# Reading a Binding Site: A Nanobody against a Multiubiquitin Domain

The target is a multiubiquitin domain-containing protein from Actinomycetota. Its binding site poses a mixed chemical problem. Greasy side chains from a strand and a helix lie close to several acidic residues, with a histidine and a proline-containing loop nearby. A binder has to cover the greasy part while giving the charged and polar groups acceptable neighbours. The binder here is a nanobody, a single antibody domain that makes contact mainly through its loops, the CDRs.

All structures and affinity effects below are computed: presumably reasonable guesses from a structure prediction model, with nothing measured.

Target sequence: MENEKPGKGNDKPGSPGGGNGPKPVTIFVNTIAHQVAKDDISYEDVVHLAYPEGHGGQNPGYTVLYERANGNKAGSLGPGQSVKAKDGMIFDVTPTNLS

Starting nanobody: QVQLVESGGGLVQAGGSLRLSCAVSGRTSSITAVGWFRQAPGKEREFVATILVKLRITLYADSVKGRFTISRDTAKNMVFLQMNSLKIEDTALYYCAVFAFEKNFPRDEGVGYNYWGQGTQVTVSS

Here is the predicted structure of the unmutated complex.
Amino acid sequence: MENEKPGKGNDKPGSPGGGNGPKPVTIFVNTIAHQVAKDDISYEDVVHLAYPEGHGGQNPGYTVLYERANGNKAGSLGPGQSVKAKDGMIFDVTPTNLS
Amino acid sequence: QVQLVESGGGLVQAGGSLRLSCAVSGRTSSITAVGWFRQAPGKEREFVATILVKLRITLYADSVKGRFTISRDTAKNMVFLQMNSLKIEDTALYYCAVFAFEKNFPRDEGVGYNYWGQGTQVTVSS
């Protein structure tokens, strides 16, 4: 039964089957989507995604909060910590010493 | 400790291309981010491009997206910035920078780029 939205999806060639290579996942950092390799994502990685300029020479700490796409798991990252990147994860990154 | 030496700067006409190189030496195994920044006289240092090594994602400033490409040769410990369709406003001192994680960092706050080169000048003429 085709119960999906009929949308304007066009015909596609057969689906790519069975690859074992790492597949990208979509994560959201401060509402911005990123396609990243399915690997561990560190506090430092998420901060660089959120603030690529790194606040110049000012080097604040950051509060990094995350949740899974289904909302059932939430947590935080501190320096040197990592979490496995999963599709639909949402990260909120805020400089700690900026009110 | 990580050391960075940029090269490849010079004078180029608007619309031209230039490739910057950054030789990275020292303790390179802890590098997690590699980037290029630039600073024009009298202006704040500006983000240009970065690679997040583990996640294999690149980020670009809007002003250079589509014209500049950052890349890395890990076997040679080199970072590159290919600059195409150069504009007069691209004139700046270009810096290579990396973030290398250090667990015994004397200050454990803040994430940015903790090692910087001395810069290579790029001048775009009309």

Numbering runs sequentially along each chain and does not follow an antibody scheme. In the starting model, CDR2 lies over the target's strand residues V36 and I41 and its helix residues D45, H48 and L49. CDR3 covers the other side of the helix, around Y43, E44 and V47. Each mutant below is compared with the baseline, the best design so far.

## CDR2 over the strand and helix

The first mutant swaps L to F at position 52, L to F at position 55 and E to N at position 109. In the baseline, L52 packs against the target's H48 and L49. L55 fills a spot between V36, I41 and D45, and its backbone pairs with that of A37. E109, in CDR3, only grazes N59. The combination is expected to reduce affinity by a large margin, so the baseline stays. The model gives no reliable placement for the mutant, so its new contacts are unknown. Two bulkier aromatic rings may simply not fit where the leucines did, though the swaps cannot be separated.

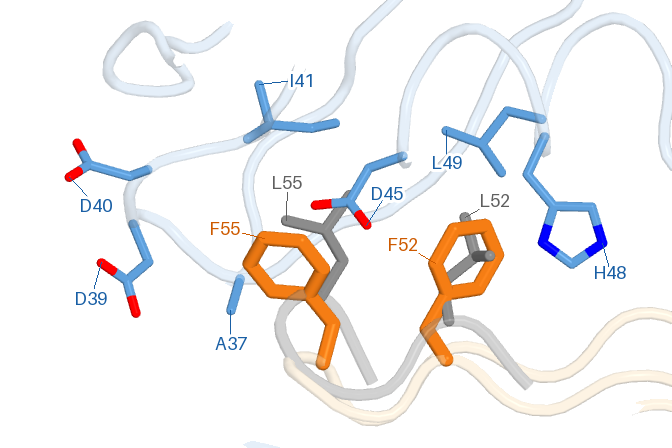
L52F and L55F in close-up, with old side chains gray, new ones orange and target residues blue, including D45, H48 and L49. These views use one predicted model apiece and draw its polar contacts as dashes; the text counts only contacts that most of the models share.

The next mutant makes one swap, V to T at position 111. V111 is a CDR3 residue nestled against the target's Y43, E44, V47 and H48. Predicted affinity decreases, and the baseline is kept. Again no trustworthy pose emerges. Threonine is close to valine in size but carries a polar hydroxyl, which probably suits this largely greasy contact less well.

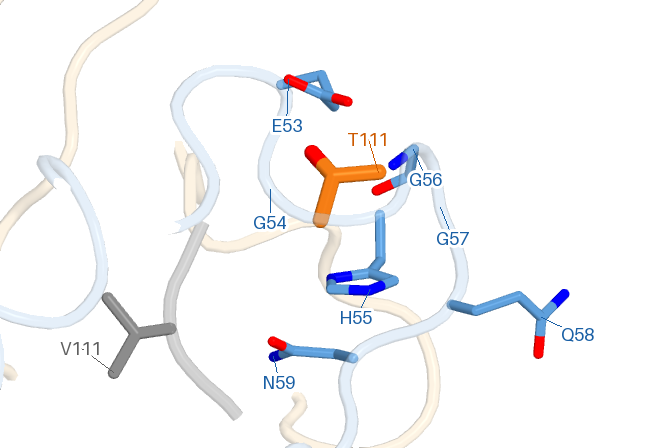
V111T laid onto the earlier design's pose, with target residues E53 to N59 drawn.

Now take L to T at position 55, D to Y at position 108 and Y to F at position 113. L55 holds its place by V36, I41 and D45, D108 has no lasting contact with the target, and Y113 packs against H48. Predicted affinity falls sharply, and the baseline is unchanged. The new contacts cannot be read with confidence. Threonine is smaller and more polar than leucine, a likely handicap beside V36 and I41, but the other two swaps may contribute.

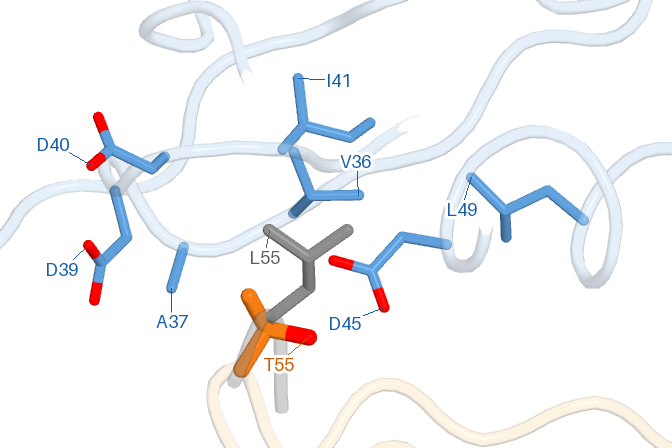
L55T laid onto the earlier design's pose, near target residues V36, I41, D45 and L49.

Another mutant combines T to I at position 32, L to I at position 52 and L to P at position 59. T32, in CDR1, just brushes D45. L52 rests on H48 and L49, while L59 packs against L49 and P52. The set is expected to reduce affinity greatly, and it is not carried forward. The model does not settle on a pose. Proline restricts the backbone, which could disturb CDR2, but no single swap can be blamed.

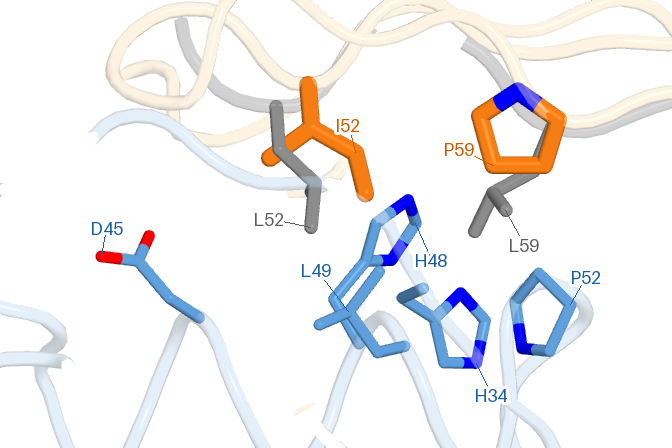
L52I and L59P in close-up, with target residues H34, D45, H48, L49 and P52.

## The CDR3 tip and the edge of CDR2

The next swap is G to H at position 110, near the tip of CDR3, where the glycine lightly touches the target's N59 and P60. Predicted affinity decreases, so the baseline holds. No dependable pose is available for the histidine. Glycine has no side chain, so a plausible reason is that an imidazole ring crowds the loop or its surroundings.

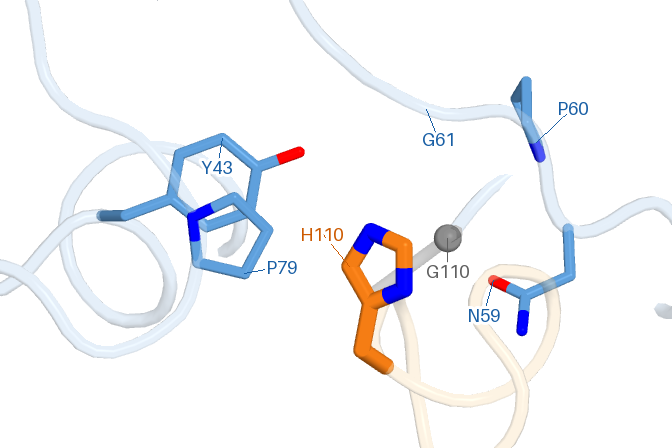
G110H laid onto the earlier design's pose, near target residues Y43, N59, P60 and P79.

Position 110 returns in a mutant with L to R at position 59, D to V at position 108 and G to S at position 110. L59 contacts L49 and P52, D108 has no steady partner, and G110 makes only its light contact with N59 and P60. The mutant is expected to reduce affinity by a large margin, leaving the baseline in place. Its pose is too uncertain to interpret. Arginine puts a charge where leucine met a greasy surface, which is one likely cost among three changes.

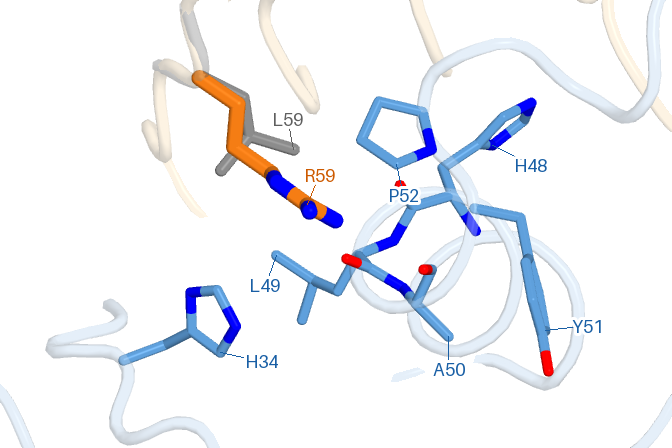
L59R laid onto the earlier design's pose, near target residues H48, L49 and P52.

Next come L to I at position 52, L to M at position 55 and F to L at position 99. The first two leucines sit over the helix and strand as before, and F99, in CDR3, packs against E44 and H48. Predicted affinity drops heavily, and the baseline survives. No firm placement is found. All three replacements are still greasy, so hydrophobicity alone evidently does not secure a good prediction; side-chain shape may matter too.

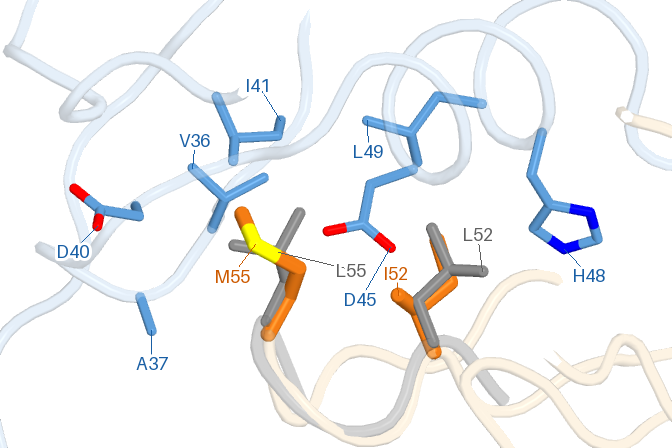
L52I and L55M in close-up, with target residues V36, I41, D45, H48 and L49.

## The acidic corner

The target's D39, D40 and D45 form an acidic corner beside CDR2. One mutant swaps K to M at position 54, G to E at position 110 and G to L at position 112. K54 lies against D39 and D40, G110 grazes N59 and P60, and the backbone of G112 hydrogen-bonds to H48. Predicted affinity declines strongly, and the baseline remains. The resulting contacts cannot be trusted. Methionine removes a positive charge from an acidic neighbourhood, a plausible loss, although the two glycine swaps may also do harm.

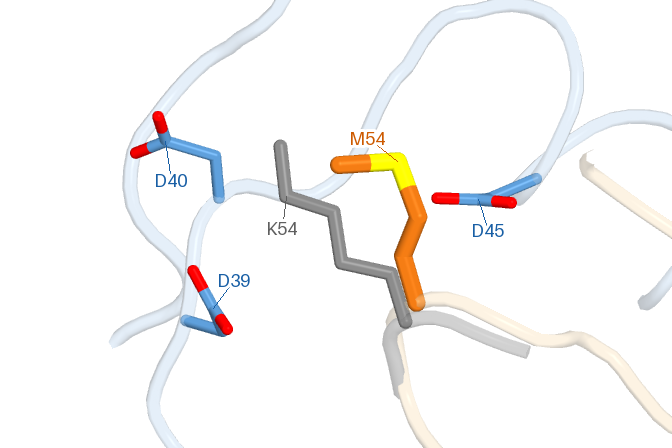
K54M laid onto the earlier design's pose, with target residues D39, D40 and D45.

A second mutant at this corner carries K to R at position 54, L to D at position 55 and Y to L at position 113. K54 still faces D39 and D40, L55 sits by V36, I41 and D45, and Y113 packs against H48. The trio is expected to reduce affinity sharply, so it is set aside. No confident contacts can be listed. Aspartate at 55 would bring a negative charge close to D45, which is likely unfavourable.

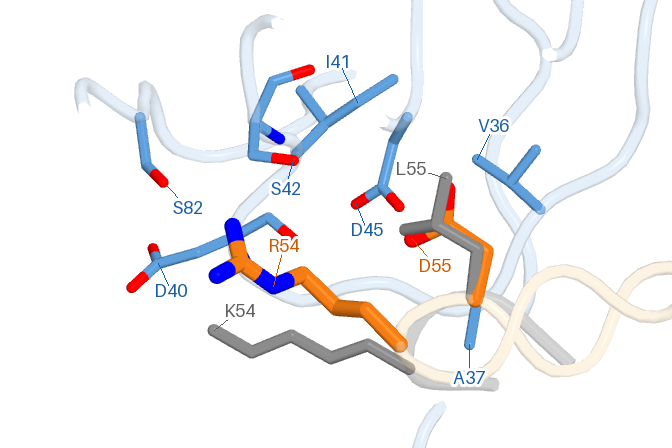
K54R and L55D laid onto the earlier design's pose, near target residues V36, D40, I41 and D45.

Now K to R at position 54 is tried alone, replacing the lysine beside D39 and D40. Predicted affinity increases, and this mutant becomes the new baseline. The previous mutant's loss therefore cannot be put down to this swap alone. R54 touches D45 only lightly. Elsewhere, L55 gains contact with L49 and the Y113 side chain hydrogen-bonds to the backbone of P52, while L55 loses its backbone bond with A37 and I57 loses V36. Arginine keeps the positive charge, but these mixed contacts do not clearly explain the gain.

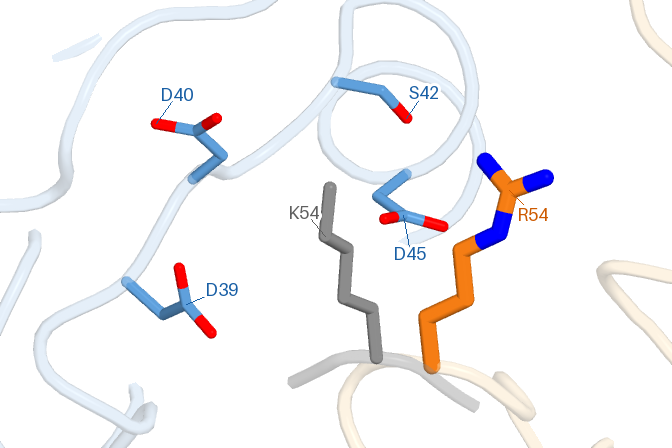
K54R in close-up, with target residues D39, D40, S42 and D45.

On this baseline, the next mutant swaps L to E at position 52, F to A at position 101 and Y to N at position 113. L52 covers H48 and L49, F101 packs against E44 and G80, and Y113 has both its H48 contact and its bond to the backbone of P52. Predicted affinity falls by a wide margin, and the baseline stands. The pose is unreliable. Glutamate adds negative charge near D45, a probable penalty, and two aromatic side chains vanish at the same time.

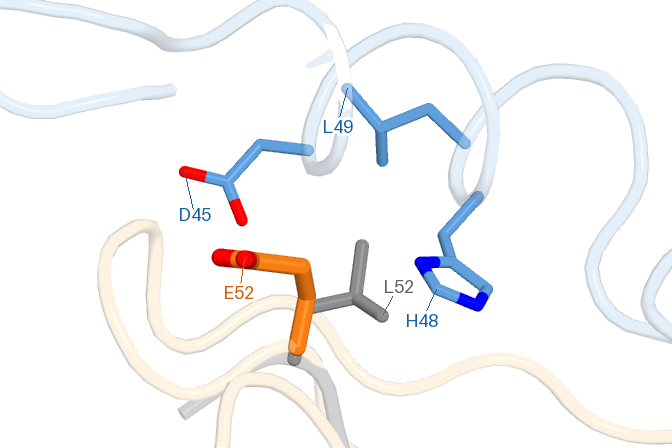
L52E laid onto the earlier design's pose, with target residues D45, H48 and L49.

Position 59 is then changed by itself, from L to R. The leucine packs against L49 and P52. This single swap is expected to reduce affinity greatly, and the baseline is retained. No clear pose results. The likely reason is the one suggested earlier: a charged side chain is a poor substitute for leucine on this greasy patch. The swap alone is enough for a large predicted loss.

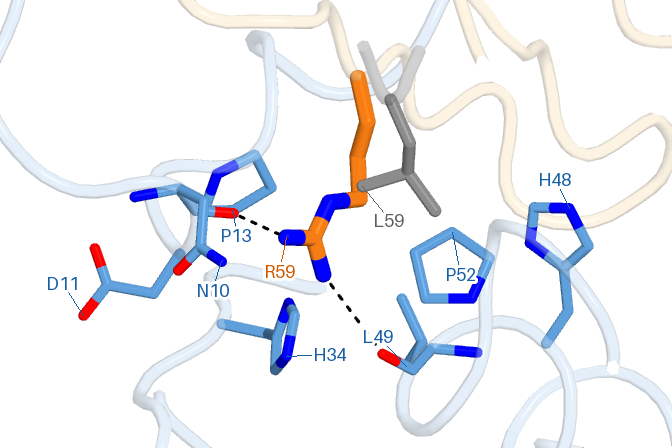
L59R in close-up, with target residues including H34, H48, L49 and P52.

## Around H48

H48 meets residues from all three CDRs. The next mutant swaps F to D at position 99, K to R at position 103 and P to I at position 106. F99 packs against E44 and H48; the other two residues have no steady contact. Predicted affinity increases, and the mutant becomes the baseline. D99 now hydrogen-bonds to H48 and packs on it, while R103 and I106 still touch nothing firmly. R54 gains a salt bridge with D45, and V111 reaches Y62. In exchange, F101 loses E44 and G80, and G112 loses its backbone bond to H48. An acid beside a histidine is a sensible polar pairing, but the three swaps are not separated.

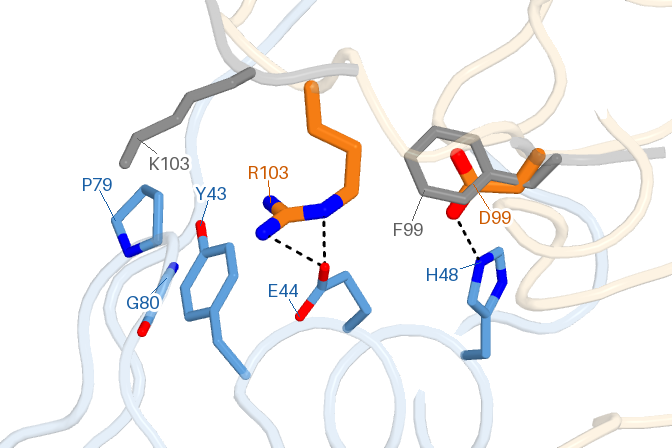
F99D and K103R in close-up, with target residues Y43, E44, H48, P79 and G80.

The following swap is G to H at position 112, where the glycine now has no steady contact. It is expected to reduce affinity by a large margin, so the baseline stays. H112 makes only glancing contacts with V47, H48, Y51, G54 and Y62. F101 recovers E44 and G80, but V111 loses Y62 and Y113 loses its bond to P52. The added bulk probably disturbs the loop more than its weak contacts repay.

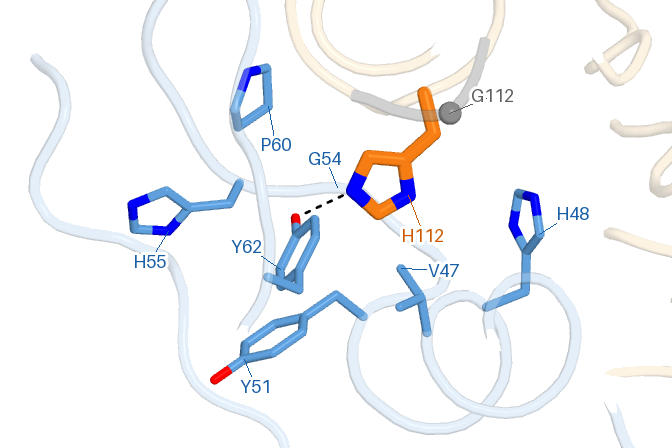
G112H in close-up, with target residues V47, H48, Y51, G54 and Y62.

D to E at position 99 tests a longer acid in place of the aspartate that bonds to and packs on H48. Predicted affinity decreases, and aspartate is kept. E99 retains both kinds of contact with H48. F101 gains G80, whereas Y113 loses its bond to P52. The extra length may fit less well, though the contacts give no decisive explanation.

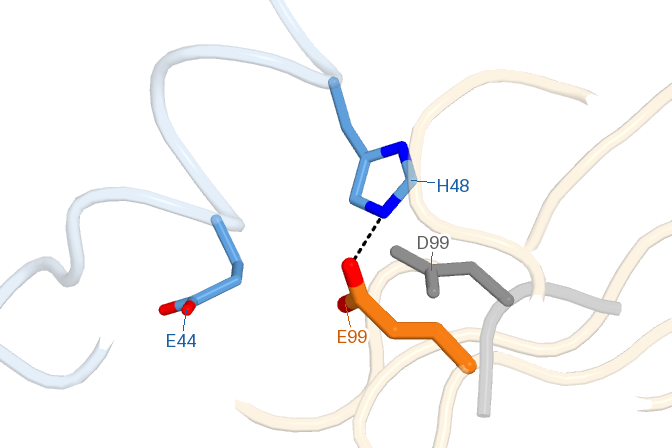
D99E in close-up, with target residues E44 and H48.

## From the rim back to the centre

Three swaps now fall on residues without steady target contact: S to F at position 29, R to G at position 56 and I to R at position 106. Predicted affinity is essentially unchanged, and the baseline is kept. None of the new residues gains a steady contact either, which fits the flat result. Even so, small opposing effects could be hidden in the combination.

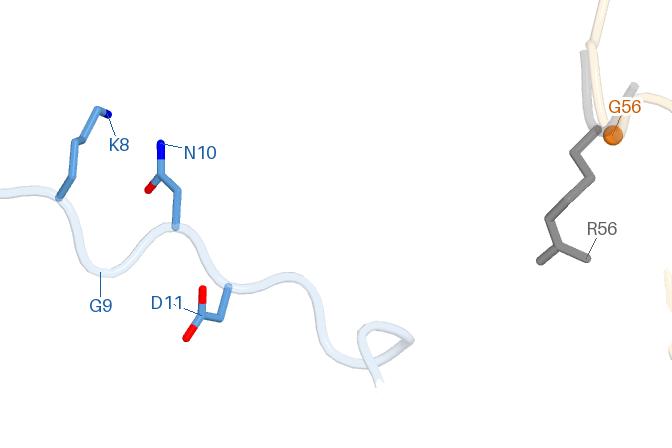
R56G in close-up, with target residues K8, G9, N10 and D11.

The next mutant combines A to M at position 33, R to K at position 103 and Y to F at position 113. A33, in CDR1, packs on H48, R103 is free of the target, and Y113 contacts H48 and bonds to the backbone of P52. Predicted affinity decreases heavily, so the baseline holds. M33 still packs on H48, but the pose shifts. F113 keeps neither earlier contact and instead bonds to N59 through its own backbone. R54 packs on D45, and L59 loses L49. Phenylalanine lacks tyrosine's hydroxyl, which accounts for the missing side-chain bond but not necessarily for the whole loss.

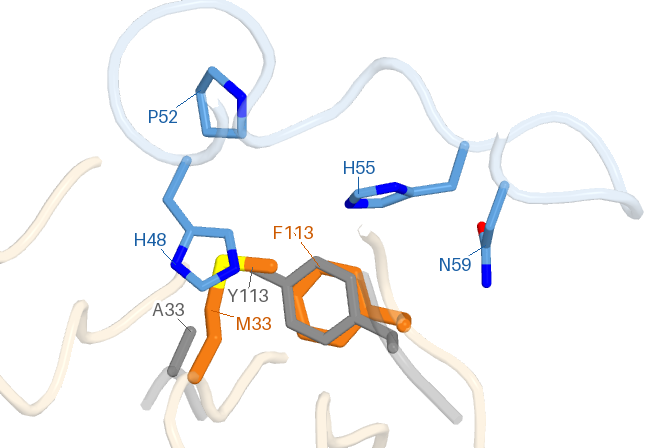
A33M and Y113F in close-up, with target residues H48, P52, H55 and N59.

L to M at position 55 is now tested alone. The leucine packs against V36, I41, D45 and L49. The swap is expected to reduce affinity by a large margin, and leucine stays. M55 keeps V36, I41 and D45 but loses L49, and Y113 loses its bond to P52. Methionine is greasy but more flexible than leucine, so it may hold this spot less well.

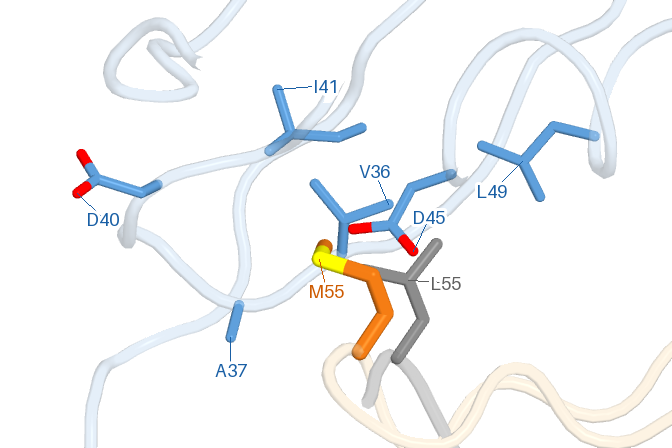
L55M in close-up, with target residues V36, I41, D45 and L49.

Another mutant swaps T to L at position 50, I to T at position 57 and E to G at position 109. T50 grazes P52, I57 packs on L49, and E109 has no steady contact. Predicted affinity increases by a large margin, and this mutant becomes the baseline. L50 packs against H48 and P52. The T57 side chain hydrogen-bonds to the backbone of Q35 and packs on V36, while the backbone of G109 bonds to Y43. The pose shifts: L52 gains D45, R54 gains D39, and L55 regains its backbone bond with A37. L55 loses L49, and Y113 again loses its bond to P52. Added greasy contact and new hydrogen bonds probably help together, but the credit cannot be divided.

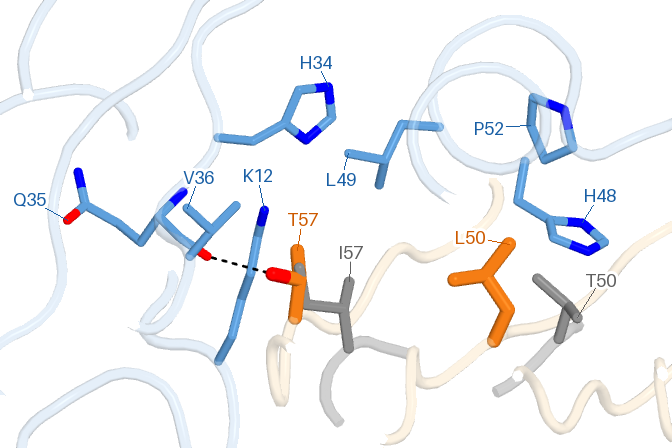
T50L and I57T in close-up, with target residues H34, Q35, V36, H48, L49 and P52.

This last mutant is the best design overall, with a predicted affinity far above that of the starting nanobody.

Final nanobody: QVQLVESGGGLVQAGGSLRLSCAVSGRTSSITAVGWFRQAPGKEREFVALILVRLRTTLYADSVKGRFTISRDTAKNMVFLQMNSLKIEDTALYYCAVDAFERNFIRDGGVGYNYWGQGTQVTVSS

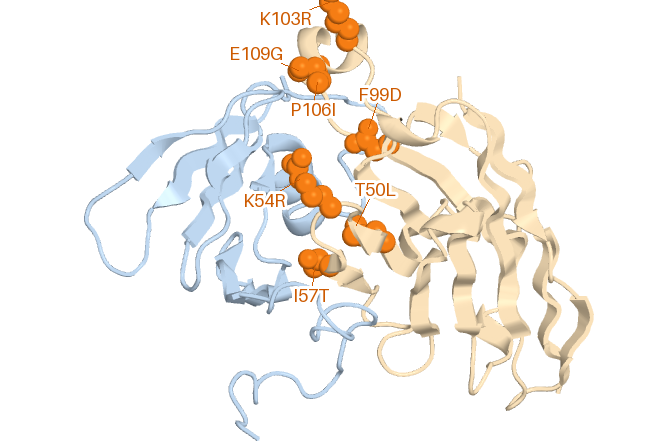
The whole final complex, with the target pale blue, the binder pale orange and the side chains that differ from the start shown as orange spheres.

## What this target wants from a binder

The predictions favor a greasy CDR2 core. Leucines at 50, 52, 55 and 59 cover H48, L49, P52, V36 and I41. The evidence is firmest at 55, where methionine alone costs a lot, and at 59, where arginine alone does. Every swap tried at 52 comes with a large predicted loss, but always in company. Leucine at 50 arrives in a strongly improved combination, so its own share is unknown.

At the acidic corner, the predictions favor arginine at 54, which in the final model contacts D39 and D40 and forms a salt bridge with D45. Negative charge at 52 or 55 is best avoided, although neither acid was tested alone. Threonine at 57 can bond to the strand at Q35, again with shared credit.

Around H48, aspartate at 99 is favored over glutamate. Valine at 111 is favored over threonine, in keeping with its greasy surroundings. Glycine looks preferable to histidine at both 110 and 112. Tyrosine at 113 is the cautious choice, since every mutant that changes it does badly, but always alongside other swaps. Its bond to P52 is not essential, because the best design lacks it.

Residues without steady contact, such as 29, 56 and 106, seem to offer little leverage. The broad lesson is to match each neighbourhood: compact greasy side chains over the strand and helix, positive charge by the aspartates, a short acid beside the histidine, and no extra bulk at the CDR3 glycines.